# Swapping side chains on a minibinder for BamD

The target is outer membrane protein assembly factor BamD from Bacteroidota: MKSRFLLILLLGAVMVSCSDYQNLLKSTDYELKWNKANEFYEQRKYQRVIELLEELQAIHKGTDRAEQTLFMLANSYFNRKDYITAEHYFDTYTKTYPRGTFTEECRFLSGRAAYLNSPDPRLTQDETYKAIRLLNVFLDYYPDSDRREEVTAMLEELQEKLAYKQLLNSRLYFNLGNYMGYNNYESCIVTANNALMDFPVSQYREELAFLVLKSRYVLATQSVPTLVVERYRATIDEYYAYINEFPDGKHLKEAENILKAAKKIIND

The starting design is an 82-residue minibinder: MNVEVLKKLMSAYLNGKISAEDVLMYMILALDNGDNKNPEELKQYIEAIEEIIERVKDPEELKLAKMALEEFQNALKKVESQ

In silico complex, binder last:
């Protein structure tokens, strides 16, 4: 009996609150809407803030409220995990208010929103590149920020994601080999070497370097006579580059077998 | 994007010559490298990915296929909104 009564009272209170909010949305009392939007913002009711401030943004344009309205709207989208929309509003804020009250926070949150929206490494990485740009812009503006270590850690994670994607693309080209009449081993070499240049401090460097060695070797074994010496020499040079950087590497035995086979061909 | 290349990749996949992962990664790589302003070609990629989803048994390949489907659907939406 008492628990049923408490449940009925709680349901009744919820229904009245929803009705009051729907009436608020219909209202043309923009001062009331602004006051309620601030109240809901303090309560972390970000969806209600978004619904009110999307309307109020146009009304507040060119007024002394425009800056705070835009920040609250952007931050509410961020807290709702709508990172694409949050990125847009943070970017608008920093361009409109380059020395505003919230500009440092908006530059940080813009980069963090893009970081949080960075996809699986196997997918396209446009958002990852955007996150890297925005986080570097933050460090350029605020080199002594308390957030420097956090931003640096996000940048390192994103760089490793991009390195891993290039390893996956290099492996794809190697697996395709000569399929469909393309020379995918050459594409593997180009892709992996570009990754080695772009990511000098990646955990994936050995696997990339070994793919280059393997691809040069396979190309050499498939070469017409006029290219045999050139490609086997490139294979031997690649072996010494591999062993010089990775003297205790995971692929030493296979690399040595490649060297032996290549030397047999050109020293004969 | 080249529909003739897609047809060859799908044929190779269906004949067991390449994995679902290899086909899906090639499609995503083509999306990365291509000018994706042709909605009819994007729709054909989407249909191919849906066929892969119906056939694939490996849970990790299924996960990749679903992510690729969303990626191509988003690319189509972007092109059609221009």
């Amino acid at each position: 009996m008492k628990s049923r009564f408490l449940l009925i009272l709680l349901l009744g209170a919820v229904m009245v609150s929803c009705s009051d909010y729907q009436n608020l949305l219909k209202s043309t009392d923009y001062e009331l809407k602004w006051n309620k939007a601030n109240e809901f913002y303090e309560q972390r009711k970000y969806q209600r803030v978004i619904e009110l401030l999307e309307e109020l943004q146009a009304i507040h344009k060119g007024t002394d409220r425009a800056e705070q309205t835009l920040f609250m709207l952007a931050n509410s989208y961020f807290n709702r995990k709508d990172y694409i929309t949050a990125e847009h509003y943070f970017d608008t804020y920093t361009k409109t208010y380059p020395r505003g009250t919230f500009t440092e926070e908006c530059r940080f949150l813009s980069g963090r929103a893009a970081y949080l929206n960075s996809p699986d490494p196997r997918l396209t990485q446009d958002e990852t590149y955007k996150a890297i740009r925005l986080l570097n812009v933050f460090l350029d503006y605020y080199p002594d920020s308390d957030r420097r270590e956090e931003v640096t850690a996000m940048l390192e994670e994103l760089q490793e994601k991009l390195a891993y994607k290039q390893l996956l693309n290099s492996r794809l080209y190697f697996n395709l080999g000569n399929y469909m009449g393309y020379n995918n081993y050459e594409s593997c070499i180009v892709t992996a070497n570009n990754a080695l240049m772009d990511f000098p401090v990646s955990q994936y460097r050995e696997e990339l370097a070994f793919l280059v060695l393997k691809s040069r070797y396979v190309l050499a074994t498939q070469s017409v006579p006029t290219l045999v010496v050139e490609r086997y020499r490139a294979t031997i040079d690649e072996y010494y580059a591999y062993i010089n950087e990775f003297p205790d590497g995971k692929h030493l035995k296979e690399a040595e077998n490649i060297l032996k086979a290549a030397k047999k061909i050109i020293n004969d | 994007m080249n529909v003739e290349v897609l047809k060859k990749l799908m044929s190779a996949y269906l004949n067991g010559k390449i994995s679902a992962e290899d086909v899906l990664m090639y499609m995503i790589l083509a999306l990365d490298n291509g000018d994706n302003k042709n909605p009819e070609e994007l729709k054909q990629y989407i249909e191919a990915i849906e066929e892969i989803i119906e056939r694939v048994k490996d849970p990790e390949e299924l996960k990749l296929a679903k992510m690729a489907l969303e990626e191509f659907q988003n690319a189509l939406k972007k092109v059609e909104s221009q």

The site on BamD combines helical residues (K165, L168, N169, L172, Y173, N175, L176) with loop residues (P119, R122, L123, T124, Y179, M180, Y182). The binder faces it with helices 1, 2 and 4.

Every structure and outcome here comes from prediction rather than experiment. Each candidate makes one swap in the baseline, the best design so far.

## L31F

What happens if L31, on binder helix 2 and resting against the target's T124, becomes phenylalanine? Predicted affinity is about the same. The ring touches that same threonine, so its extra bulk appears to add little.

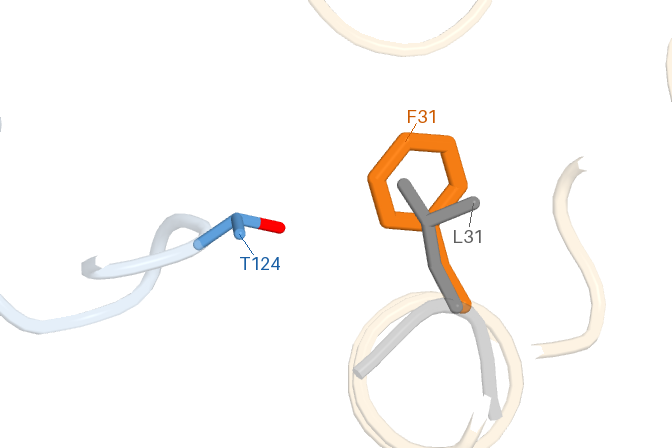
L31F beside T124, with the old side chain in gray, the new one in orange and target residues in blue. Dashes in these pictures mark polar contacts in a single prediction; the description keeps to bonds found in a majority of the models.

## L29F

How does phenylalanine fare at binder position 29, where leucine meets the target's Y173? Predicted affinity is much lower. F29 reaches both N169 and Y173, but the binder's Y26 loses touch with the target's L176. The rigid ring may shift how helix 2 sits.

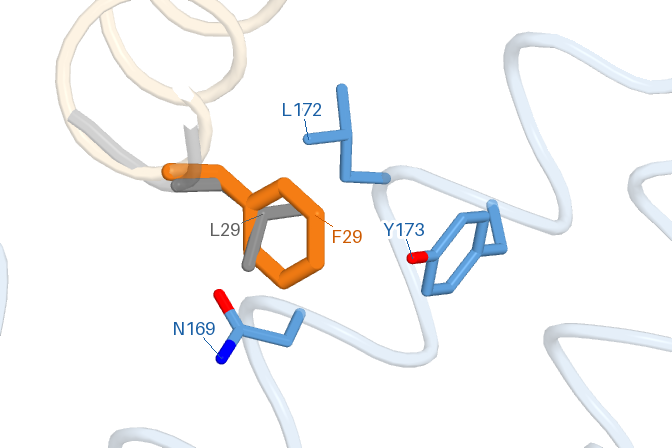
L29F with the target's N169, L172 and Y173.

## E71Q

On binder helix 4, E71 touches and hydrogen-bonds to the target's T124. What if it becomes a neutral amide? Predicted affinity is higher, and E71Q joins the baseline.

Q71 keeps those contacts, adds a hydrogen bond to the T124 backbone and leans on the target's L123. The binder's I28, L29 and L64 gain contacts too. Glutamine can donate hydrogen bonds as well as accept them, and is easier to bury than a charge, which probably suits this loop.

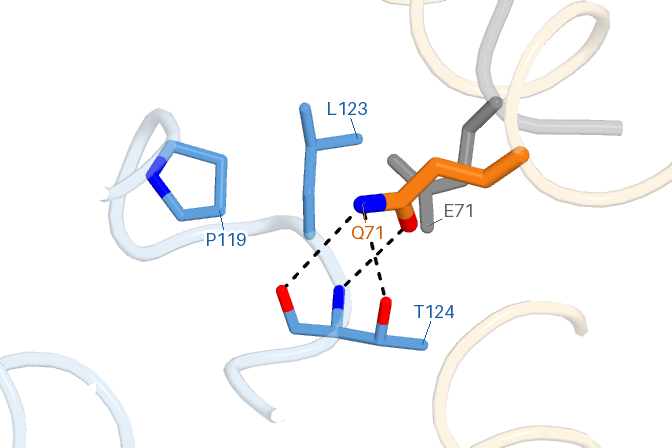
E71Q with the target's P119, L123 and T124.

## D32E

The binder's D32, on helix 2, lies against the target's T124 and forms a salt bridge with K165. Does a longer acid matter? Predicted affinity hardly moves. E32 keeps both interactions, suggesting that either length can reach the lysine.

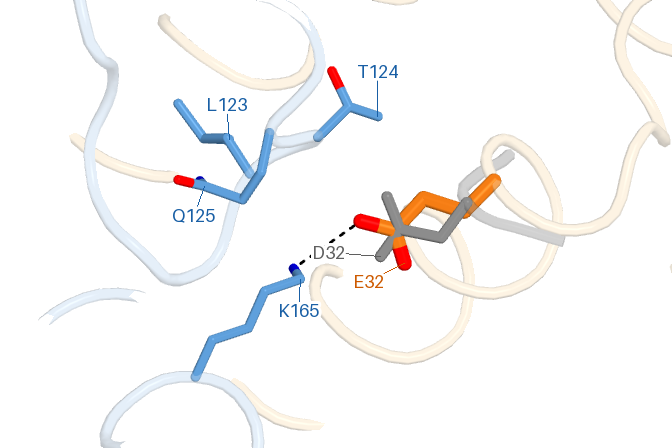
D32E with the target's L123, T124, Q125 and K165.

## M25N

Binder helix 2 sets M25 against the target's R122, L168 and L172. What does asparagine do here? The candidate has much lower predicted affinity. N25 only grazes R122 and L172, and the salt bridge from the binder's E21 to R122 disappears. A short, polar side chain seems unable to fill this largely greasy space.

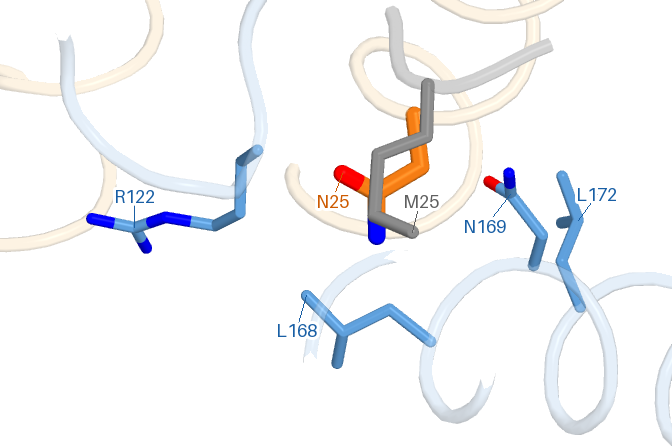
M25N with the target's R122, L168, N169 and L172.

## K17V

K17, in a binder loop, just brushes the target's Y179. Does valine make a difference? There is no real change in predicted affinity. V17 has no lasting contact with the target, and the lysine probably contributed little to begin with.

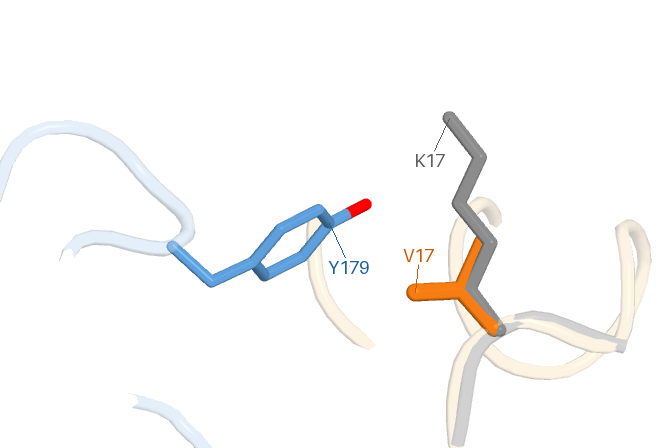
K17V with the target's Y179.

## D32A

What if the binder's D32, which touches T124 and pairs with K165 on the target, shrinks to alanine? Predicted affinity comes out lower. A32 still meets T124, but the salt bridge is gone. Since glutamate was tolerated, the missing charge is the likely cause.

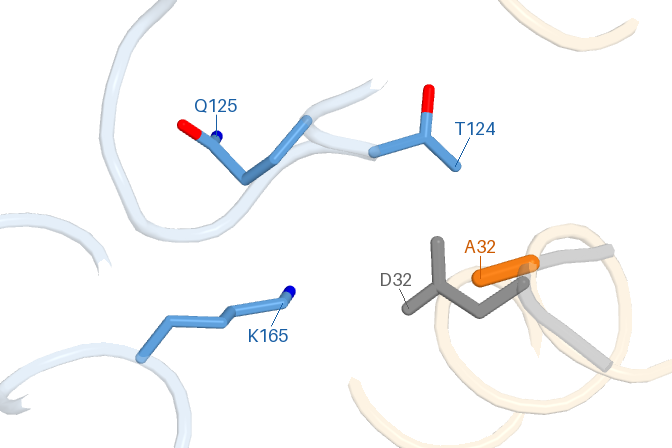
D32A with the target's T124, Q125 and K165.

## E21A

E21, on binder helix 2, forms a salt bridge with the target's R122. How does alanine compare? Predicted affinity is lower than the baseline's. A21 makes no steady contact with BamD, which suggests that the charge pair helps secure this part of the helix.

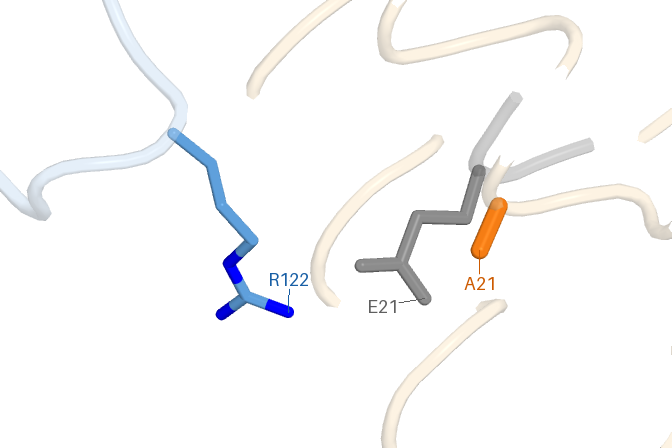
E21A with the target's R122.

## I28W

The binder's I28 sits on helix 2 against the target's L123 and T124. What comes of putting tryptophan there? The swap lowers predicted affinity. W28 lies on R122 and L123 instead, while the binder's L29, D32 and L64 each give up packing. The large ring may crowd its neighbors out of place.

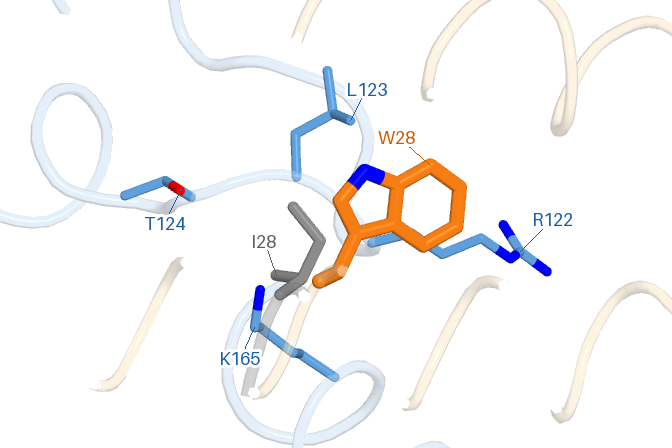
I28W with the target's R122, L123, T124 and K165.

## D32T

How does threonine serve in place of the binder's D32, the partner of the target's T124 and K165? Predicted affinity is lower. T32 only skims T124 and forms no salt bridge. Taken with the alanine and glutamate results, this points to a need for negative charge that a hydroxyl cannot meet.

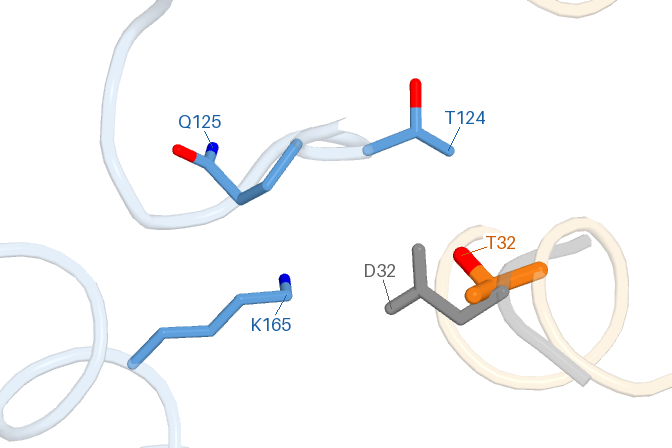
D32T with the target's T124, Q125 and K165.

## D22F

D22, on binder helix 2, rests against the target's L172. What happens when this acid becomes phenylalanine? Predicted affinity is higher, so D22F joins E71Q in the baseline.

F22 spreads across L172, N175 and L176, and a ring plausibly suits these exposed leucines better than a carboxylate does. Helix 1 also shifts its contacts: the binder's K8 now packs against Y179, while L9 leaves M180 and A12 leaves Y179. Nearby, the binder's N2 gains a hydrogen bond to the target's Y182.

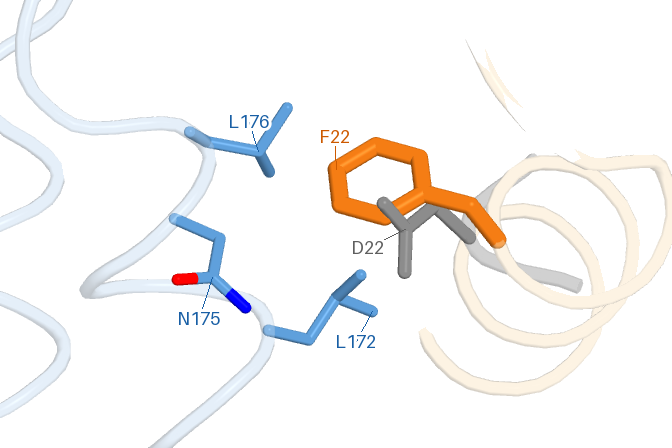
D22F with the target's L172, N175 and L176.

## L29H

The binder's L29 now nestles among the target's N169, L172 and Y173. How does histidine do in that spot? The result is lower predicted affinity. H29 keeps those neighbors and even hydrogen-bonds to N169 and Y173. The new bonds may not repay the cost of burying a polar ring, and like phenylalanine, it may be the wrong shape.

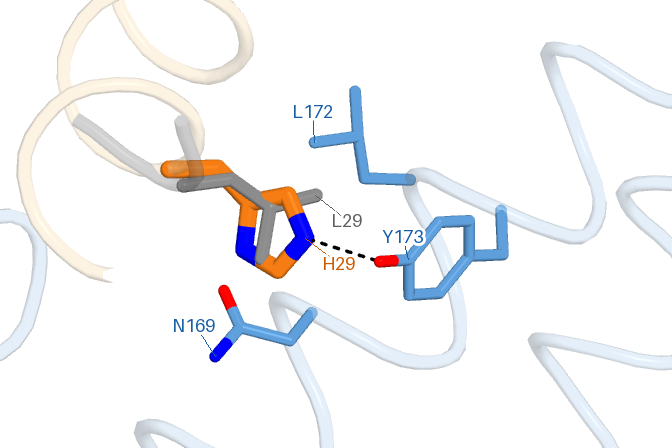
L29H with the target's N169, L172 and Y173.

## M25L

In the current baseline, the binder's M25 contacts the target's R122 and L168. What does leucine change? Predicted affinity stays about level. L25 holds on to R122 but not L168. Leucine is close to asparagine in size, so their different outcomes suggest that nonpolar character matters most here.

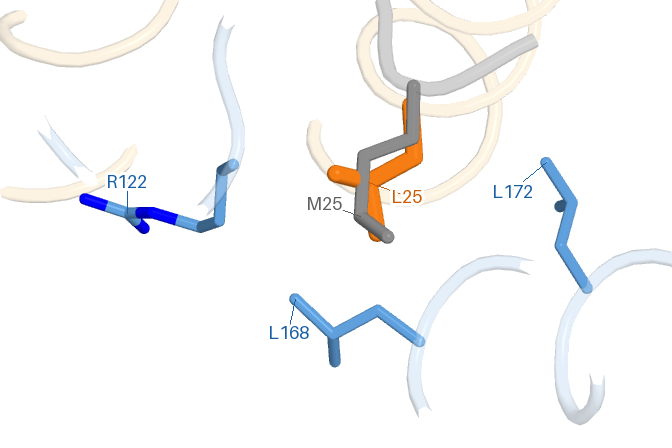
M25L with the target's R122, L168 and L172.

## K8N

K8, on binder helix 1, lies along the target's Y179 and M180. What about asparagine? Predicted affinity is essentially unchanged. N8 touches both residues and has a backbone hydrogen bond to Y179, so lysine's length and charge seem dispensable.

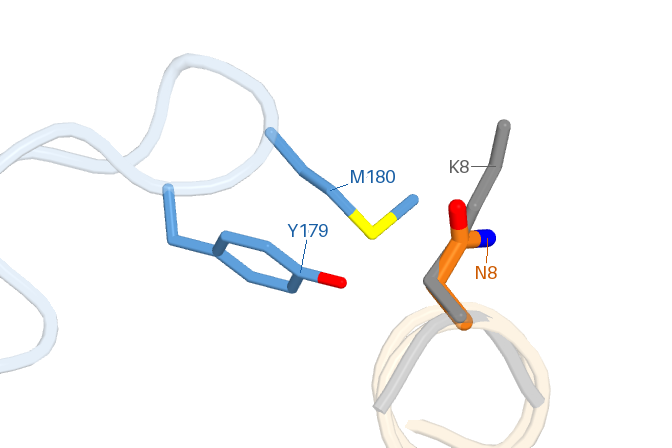
K8N with the target's Y179 and M180.

## L29K

What if lysine replaces the binder's L29 against the target's N169, L172 and Y173? Predicted affinity is far lower. K29 touches the same residues, so the contacts alone don't explain the drop. Burying a charge with no partner is a plausible cost, and all the swaps here point to a preference for a compact, nonpolar side chain.

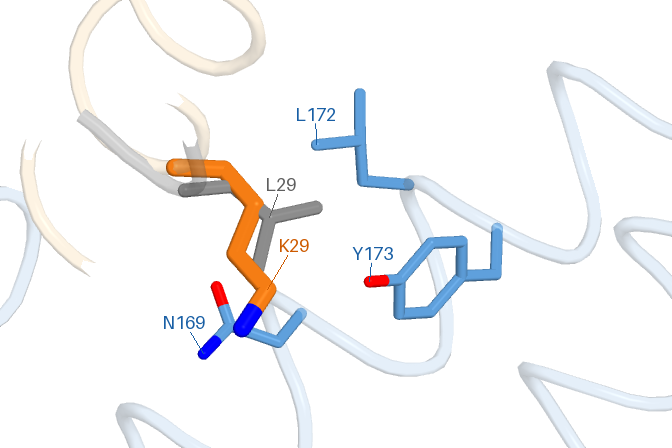
L29K with the target's N169, L172 and Y173.

## M67Y

On binder helix 4, M67 leans on the target's L123. How does tyrosine compare? This candidate's predicted affinity is much lower. Y67 keeps L123 and hydrogen-bonds to T124, including its backbone. However, the binder's L31 loses T124, and L64 loses R122 and L123. The ring may make its bonds at the expense of the surrounding fit.

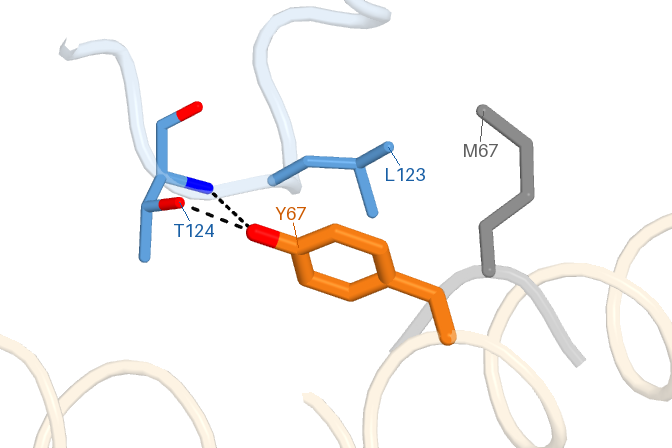
M67Y with the target's L123 and T124.

## The final design

The best design carries D22F and E71Q: MNVEVLKKLMSAYLNGKISAEFVLMYMILALDNGDNKNPEELKQYIEAIEEIIERVKDPEELKLAKMALEQFQNALKKVESQ

Its predicted affinity is much higher than that of the starting design, and its interface is modelled with confidence.

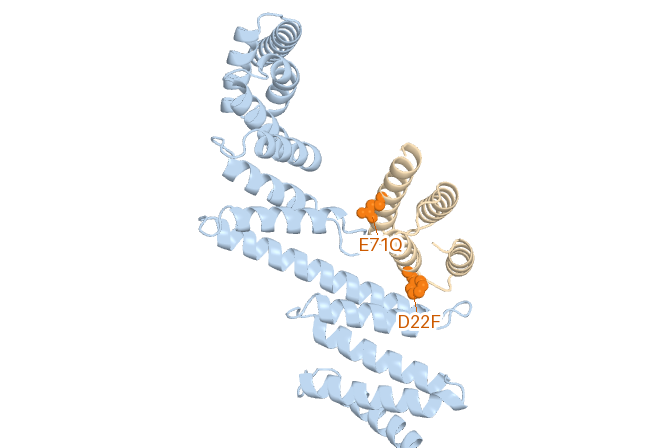
The final complex, with the target in pale blue, the binder in pale orange and the side chains that differ from the start as orange spheres.

## What BamD wants from a binder

Along the target's helical surface, the predictions favor nonpolar side chains from binder helix 2. That means phenylalanine at 22 over L172 and L176, methionine or leucine at 25, and leucine at 29 among N169, L172 and Y173. They also favor acids on either side: glutamate at 21 for the target's R122, and aspartate or glutamate at 32 for K165.

At the target loop spanning R122 to T124, the predictions prefer glutamine at binder position 71, with isoleucine at 28 and methionine at 67 packed nearby. Binder positions 8, 17 and 31 look more forgiving, though each was tested with only one swap.

The changes to avoid, by these predictions, are removing either acid, putting polar or charged groups at 25 or 29, and placing rings at 28, 29 or 67. Extra hydrogen bonds alone are a poor guide: they accompany higher predicted affinity at 71, but lower at 29 and 67.